User: The target is a DUF5655 domain-containing protein: MTSFGSAGYYRKIVEKEAENITSFESNDIEYEIFLRNIVSRAYYTCFLHCRDKMIQQDIIHPDHNLFFSDNSHSKVIKNLPAGLRMQLEQLKNFRQKADYNTTEKFSLPLQGKQGRHRLTFGSPEHILLFVKTILEYDCN

The starting binder is a nanobody: QVQLVESGGGLVQPRGSLRLSCAASGFLSSFLIVSWYRQAPGKEREMVSTIYIRDGISNYSDSVKGRFTISRDNAKNTVYLHMNSLKPEDTAVYYCNAVSRRGNPWGQGTQVTVSS

A model of the two together, with the target as the first chain:
């Protein structure tokens, strides 16, 4: 059995989607669907990786609300160093838009709802680089 | 543990320029990202810019985009923040932070003051 932990499963999905990153025109509806999928899967890859690492490091406990509440995301994110925490929080907000807001166009660059004083993800490549960065972080 | 030392802060006139340096005591290539933060009096610390060390790709907050440039010099184990078109609103203590596989050191900060 391969070691496809929960983060490993989503990582494989993101890597497979990344192979198609240059095959779309930027204004195509298929490209918008691709972006929504990348953002959503990238977020879950990062979240699950950090969650599982933090459990392994005894930073958070794998009980009651960790798997089933909105607070589980906040618990994981708040335990990251500031540089990773701020970017993941922004990606979380974009994931909500990608998953649930189908009435507005989804395009790059990705900006926070407030827009001010926040980093932006300028391309799908920036998102994938952030995923790679998170996967290399040991969550100490 | 690798340590970070900021330098290059000072007093500057509006529309002036400064270059901040963040020197690492070890190899810069051991970091995943290096970021600049700033904190003005009475305000929370905010991220200004970040650079992914391996790829050299950078990102900026909206408040500094187009005016500031982050860069790295792996040979000197240093990350720079080139600040142009400075405004009084840029007055703050600037901090360098790095994330490695197992640590996230901070520098002690360098003061930038843009006179009104």
């Amino acid at each position: 059995m391969t070691s496809f932990g929960s983060a490993g499963y989503y990582r494989k999905i993101v890597e497979k989607e990344a192979e198609n990153i240059t095959s779309f025109e930027s204004n195509d509806i298929e490209y918008e669907i691709f972006l929504r999928n990348i953002v959503s899967r990238a977020y879950y890859t990062c979240f699950l990786h950090c969650r599982d690492k933090m459990i392994q490091q005894d930073i958070i406990h794998p009980d009651h609300n960790l798997f089933f509440s909105d607070n589980s995301h906040s618990k994981v994110i708040k335990n990251l160093p500031a540089g990773l925490r701020m970017q993941l929080e922004q990606l979380k907000n974009f994931r909500q838009k990608a998953d649930y807001n189908t009435t507005e166009k989804f395009s790059l660059p990705l900006q926070g709802k407030q827009g001010r004083h926040r980093l932006t993800f300028g391309s799908p490549e920036h998102i994938l680089l952030f995923v790679k960065t998170i996967l290399e972080y040991d969550c100490n | 543990q690798v340590q970070l030392v900021e330098s290059g802060g000072g007093l500057v006139q509006p529309r002036g320029s400064l270059r901040l340096s963040c020197a690492a005591s070890g190899f810069l290539s051991s970091f995943l990202i290096v970021s600049w933060y700033r904190q003005a009096p009475g305000k929370e610390r905010e991220m200004v810019s970040t650079i992914y060390i391996r790829d050299g790709i950078s990102n900026y907050s909206d408040s500094v985009k187009g005016r500031f440039t982050i860069s790295r010099d792996n040979a000197k184990n240093t990350v720079y923040l080139h600040m142009n078109s400075l405004k009084p609103e840029d007055t703050a203590v600037y901090y360098c932070n790095a994330v490695s596989r197992r640590g996230n050191p901070w520098g002690q900060g360098t003061q930038v003051t843009v006179s009104s």

Where do they meet?

Reply: The nanobody covers two target helices, around Gly83 and Leu129, and neighboring loops, using its three CDR loops and some framework residues. All structures and binding outcomes here are computed, not measured. Numbering is sequential along each chain rather than by an antibody scheme.

User: Binder Asn104 rests against target Pro81. Is mutating asparagine 104 to aspartate worth pursuing?

Reply: Not for binding, which is predicted to stay about level. The similarly sized aspartate keeps that contact, and the starting design stays.

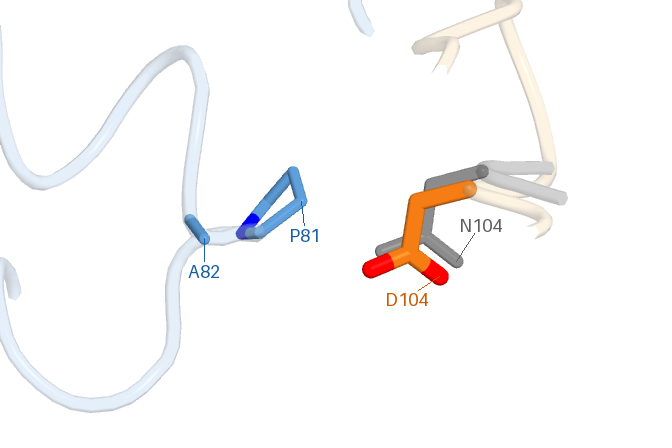
Asparagine 104 to aspartate near target Pro81 and Ala82, with the old side chain gray, the new orange and target residues blue. In every panel, a dashed line is a polar contact in that particular model; a bond that most other predictions lack is treated as absent in the text.

User: Binder Arg101 touches target Glu136 and shares a backbone hydrogen bond with Asp138. What's arginine 101 to tyrosine likely to do to binding?

Reply: Likely diminish it greatly, with no reliable pose predicted. A rigid ring may fit poorly where the backbones pair.

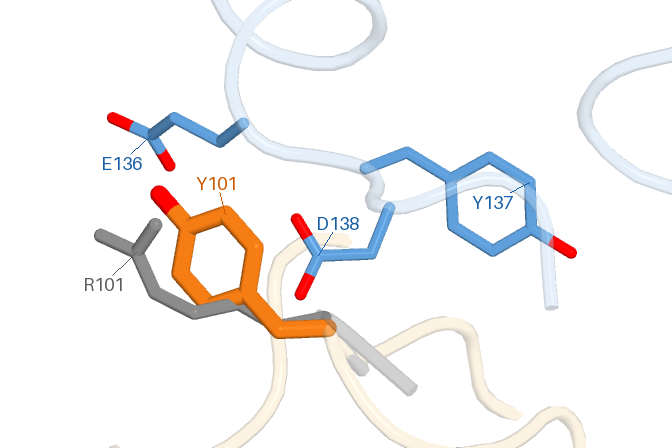
Arginine 101 to tyrosine, overlaid on the earlier pose, near target Glu136 and Asp138.

User: The next trial combines arginine 54 to glutamate, isoleucine 57 to phenylalanine, arginine 102 to serine and asparagine 104 to aspartate. Binder Arg54 pairs with target Glu136 near Lys132; the others touch target His126, Leu129, Asn140 and Pro81. How does binding compare?

Reply: It is predicted to improve, making this the best design so far. Binder Glu54 forms a salt bridge with target Lys132, though near the like-charged Glu136. Binder Phe57 and Asp104 keep their partners, Ser102 only grazes target Asn140, and binder Asn59 loses its packing on target Thr120. The charge reversal or larger ring may help, but neither is isolated.

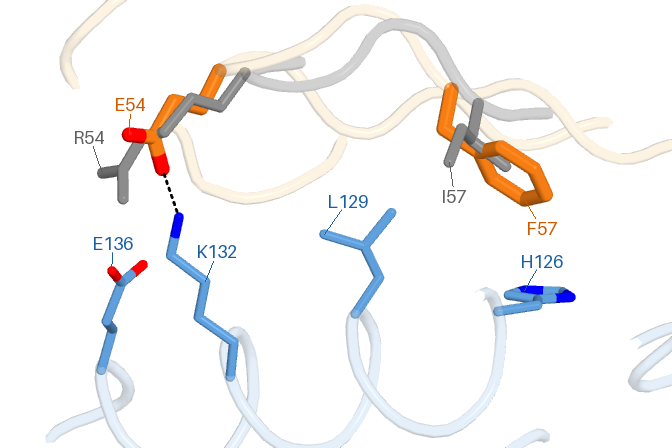
Isoleucine 57 to phenylalanine and arginine 54 to glutamate near target His126, Leu129, Lys132 and Glu136.

User: In that design, binder Asp55 touches target Leu129. After aspartate 55 to glutamate, does binding go down?

Reply: No, predicted binding goes up, and this becomes the best design so far. Binder Glu55 keeps that contact and adds a salt bridge to target Lys132, probably through its longer reach. Binder Thr50 also gains packing against target Leu119.

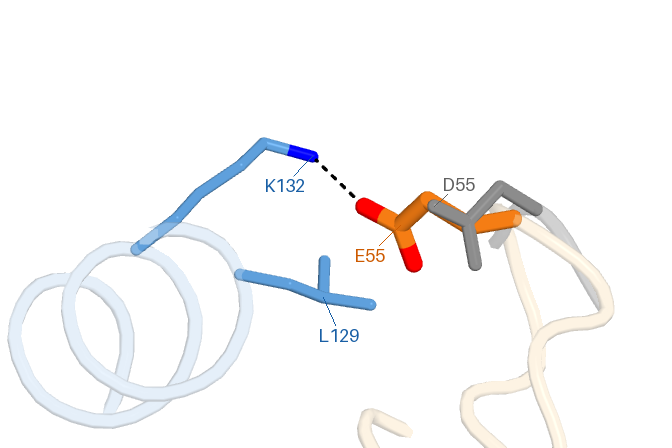
Aspartate 55 to glutamate near target Leu129 and Lys132.

User: From there, take tyrosine 52 to glycine, glutamate 54 to aspartate, asparagine 97 to proline and serine 100 to tyrosine. Binder Tyr52 hydrogen-bonds to target Gln87 and His126 and lies against Leu129 and Thr133. The others pair with target Lys132 or brush Gly83 and Tyr137. Is this worth pursuing?

Reply: No, predicted binding is far worse, with no dependable pose. Losing the ring could empty the interface's center, though proline could also distort the binder's backbone.

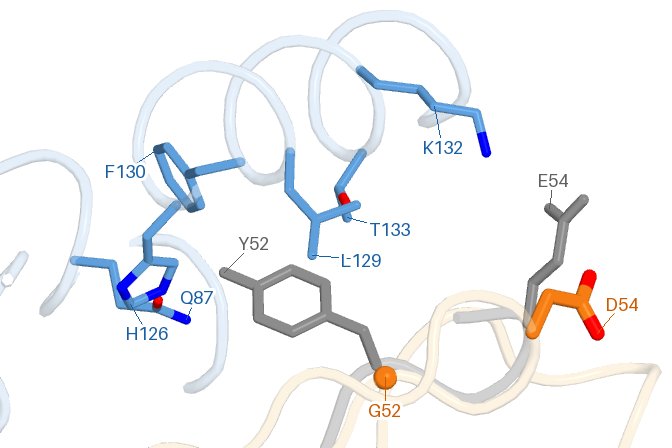
Tyrosine 52 to glycine and glutamate 54 to aspartate, overlaid on the earlier pose, near target Gln87, His126 and Lys132.

User: What are isoleucine 33 to valine, threonine 50 to serine, glutamate 55 to lysine and phenylalanine 57 to tyrosine likely to do? The old residues contact target Gly83, Leu119, His126, Leu129 and Lys132.

Reply: They are expected to diminish binding sharply. The binder's smaller Val33 and Ser50 make only glancing contact, and Lys55 loses the bridge to target Lys132. These losses may outweigh a new bridge between binder Arg101 and target Glu136.

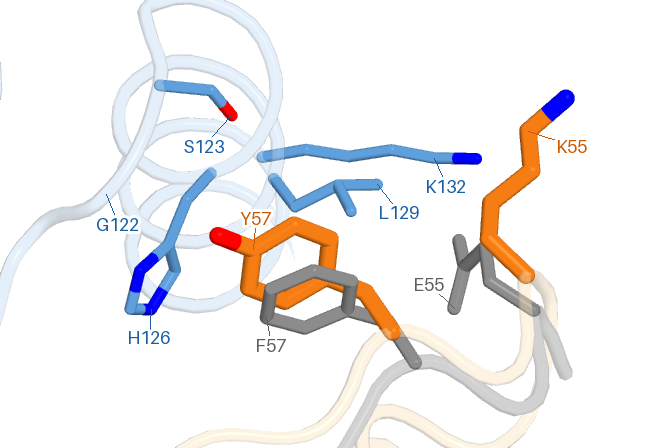
Phenylalanine 57 to tyrosine and glutamate 55 to lysine near target His126, Leu129 and Lys132.

User: Following threonine 50 to asparagine, tyrosine 52 to arginine, phenylalanine 57 to methionine and serine 102 to tyrosine, how does binding compare? The old contacts include target Leu119, Gln87, His126, Leu129 and Asn140.

Reply: It is predicted to be far worse than in the best design so far. No trustworthy pose emerges, but removing both rings beside target Leu129 may contribute.

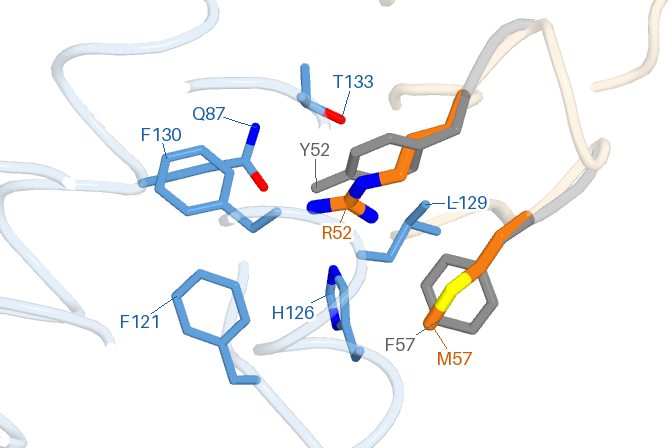
Tyrosine 52 to arginine and phenylalanine 57 to methionine, overlaid on the earlier pose, near target His126 and Leu129.

User: Binder Ser58 has no lasting target contact. After serine 58 to alanine, does binding drop?

Reply: No, predicted binding stays about level. Alanine doesn't engage the target either and isn't carried forward.

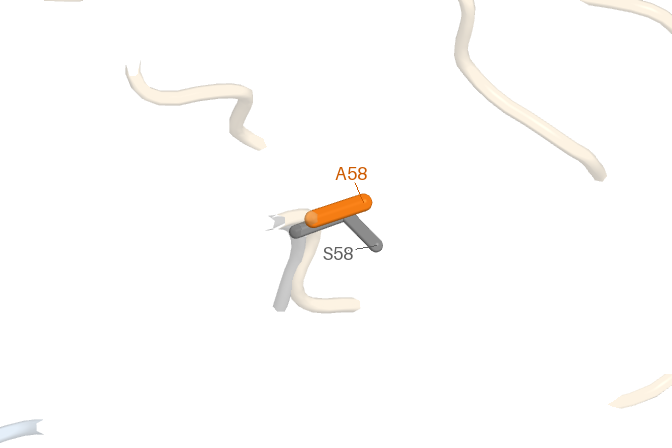
Serine 58 to alanine, with no target residue close enough to draw.

User: Is tyrosine 52 to glutamine worth pursuing with glutamate 55 to tryptophan, valine 99 to tyrosine and aspartate 104 to leucine? The first two positions meet target Gln87 and the Leu129 helix; the others cover target Pro81, Leu84 and Tyr137.

Reply: No, modelled binding is much weaker, without a credible pose. Lost ring packing, a lost salt bridge and crowding are all possible causes.

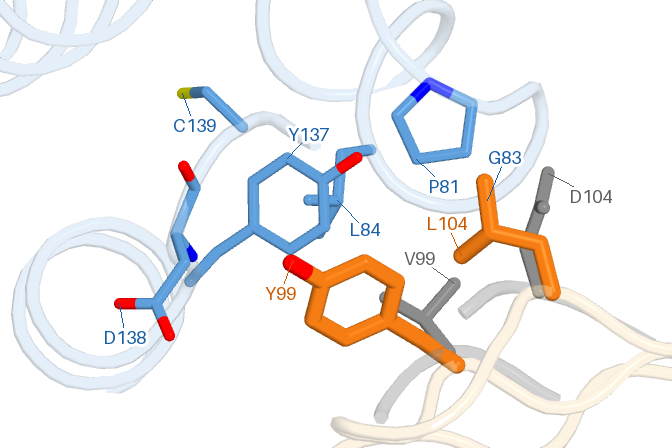
Valine 99 to tyrosine and aspartate 104 to leucine, overlaid on the earlier pose, near target Pro81, Leu84 and Tyr137.

User: What's the likely effect of tyrosine 52 to asparagine, glutamate 54 to asparagine, serine 100 to tryptophan and arginine 101 to histidine? The old residues bond with target Gln87, His126, Lys132, Glu136 and Asp138, and graze Tyr137.

Reply: A large predicted loss of binding. The pose is uncertain, so disruption of those bonds is only a plausible explanation.

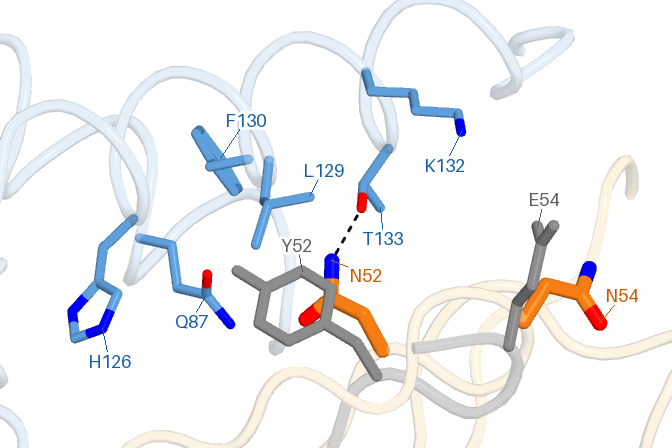
Tyrosine 52 to asparagine and glutamate 54 to asparagine near target Gln87, His126 and Lys132.

User: Following tyrosine 52 to histidine alone, at the contact with target Gln87, His126, Leu129 and Thr133, how does the binder compare?

Reply: It is predicted to bind far worse than the best design so far. Histidine touches target Leu129 and hydrogen-bonds to Thr133, but the bonds to Gln87 and His126 vanish, as does binder Thr50's packing on target Leu119. The smaller ring probably cannot span both helices as tyrosine does.

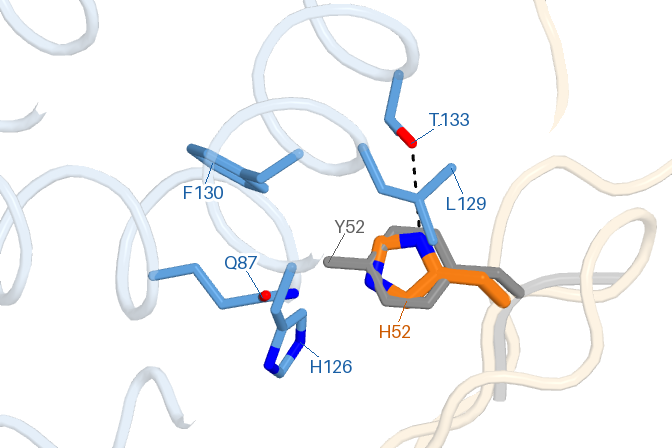
Tyrosine 52 to histidine near target Gln87, His126, Leu129 and Thr133.

User: Binder Val34 makes no consistent target contact. Does binding fall after valine 34 to alanine?

Reply: No, computed binding is about the same. Alanine also stays off the target, although binder Tyr52 gains contact with target Phe130. The mutation isn't kept.

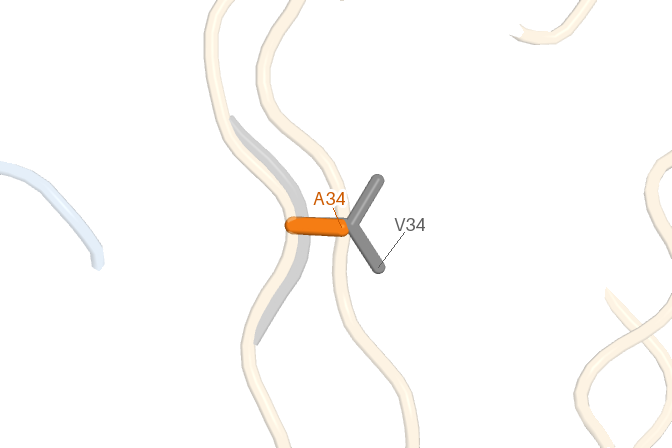
Valine 34 to alanine, with no target residue close enough to draw.

User: Binder Val99 sits against target Pro81, Leu84 and Tyr137. Is valine 99 to tryptophan worth pursuing?

Reply: No, predicted binding is far weaker, and no convincing pose appears. Tryptophan is probably too bulky for this hydrophobic patch.

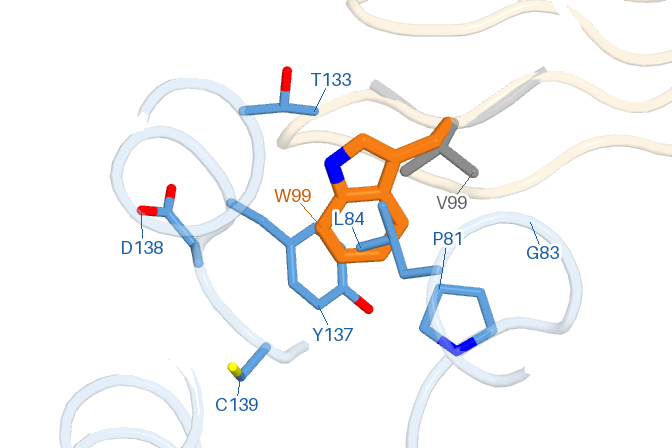
Valine 99 to tryptophan, overlaid on the earlier pose, near target Pro81, Leu84 and Tyr137.

User: What are leucine 32 to tyrosine, tyrosine 52 to leucine, phenylalanine 57 to asparagine and serine 102 to asparagine likely to do? The old residues line the target from His126 to Asn140 and reach Gln87.

Reply: They are predicted to weaken binding greatly, leaving the pose unresolved. Leucine cannot make tyrosine's side-chain hydrogen bonds, though the other mutations may also matter.

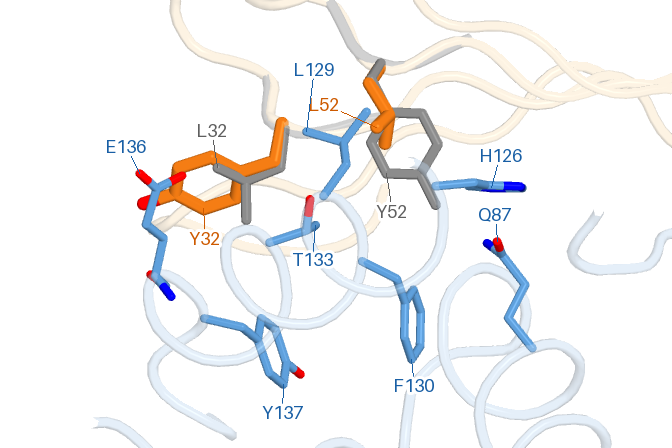
Tyrosine 52 to leucine and leucine 32 to tyrosine, overlaid on the earlier pose, near target Gln87, Thr133 and Tyr137.

User: Following phenylalanine 57 to isoleucine, valine 99 to methionine, arginine 101 to asparagine and aspartate 104 to asparagine, how does binding compare? The old contacts include target Leu129, Leu84, Asp138 and Pro81, respectively.

Reply: It is predicted to be comparable, so the best design so far stays. The pose differs, however: isoleucine skims target Leu84, Thr133 and Tyr137, while methionine meets target Met86, Arg118 and Leu119. Binder Asn101 makes little contact, and Asn104 hydrogen-bonds to target Arg118's backbone. This doesn't show that the earlier pose tolerates these mutations.

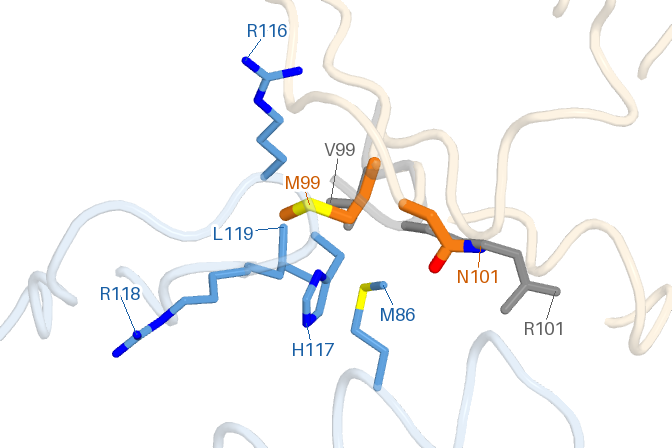
Valine 99 to methionine and arginine 101 to asparagine near target Met86, Arg118 and Leu119, with the old binder overlaid on the new pose.

User: Does binding go down after tyrosine 52 to arginine, valine 99 to glycine, serine 102 to alanine and aspartate 104 to leucine? The old contacts include target Gln87, Leu84, Asn140 and Pro81, respectively.

Reply: Yes, predicted binding falls steeply, with no reliable placement. Losing both tyrosine and valine may strip packing from separate parts of the site.

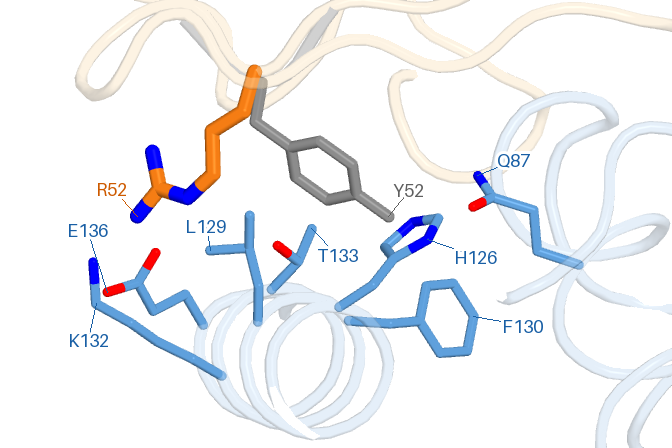
Tyrosine 52 to arginine, overlaid on the earlier pose, near target Gln87, His126 and Leu129.

User: Which design is best overall?

Reply: The one carrying arginine 54 to glutamate, aspartate 55 to glutamate, isoleucine 57 to phenylalanine, arginine 102 to serine and asparagine 104 to aspartate. It is predicted to bind far better than the start, with moderate confidence in its interface.

Its sequence is: QVQLVESGGGLVQPRGSLRLSCAASGFLSSFLIVSWYRQAPGKEREMVSTIYIEEGFSNYSDSVKGRFTISRDNAKNTVYLHMNSLKPEDTAVYYCNAVSRSGDPWGQGTQVTVSS

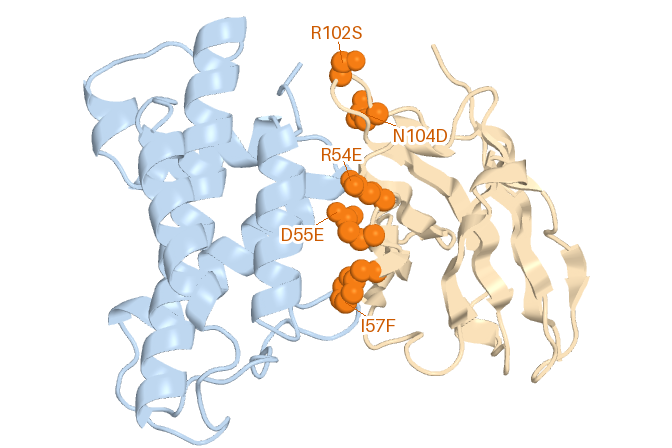
The final complex, with the target pale blue, the binder pale orange and mutated side chains as orange spheres.

User: What does this target want from a binder?

Reply: The predictions favor tyrosine at binder position 52, packing on target Leu129 and Thr133 while hydrogen-bonding to Gln87 and His126. They favor glutamate at binder position 55 to reach target Lys132. Binder Glu54 beside that lysine and Phe57 against target His126 and Leu129 have support only as part of a group.

Around these, the modelled interface keeps the binder's compact Val99 on target Pro81, Leu84 and Tyr137, and binder Arg101 along the target backbone. Binder Leu32, Ile33, Met47 and Thr50 add packing, and Tyr37 and Asn59 add hydrogen bonds, though none of these six is varied alone.

The predictions argue against replacing binder Tyr52, even with histidine, and against tryptophan at 99 or tyrosine at 101. Less certainly, they disfavor a positive charge at 55 and smaller side chains at 33 and 50.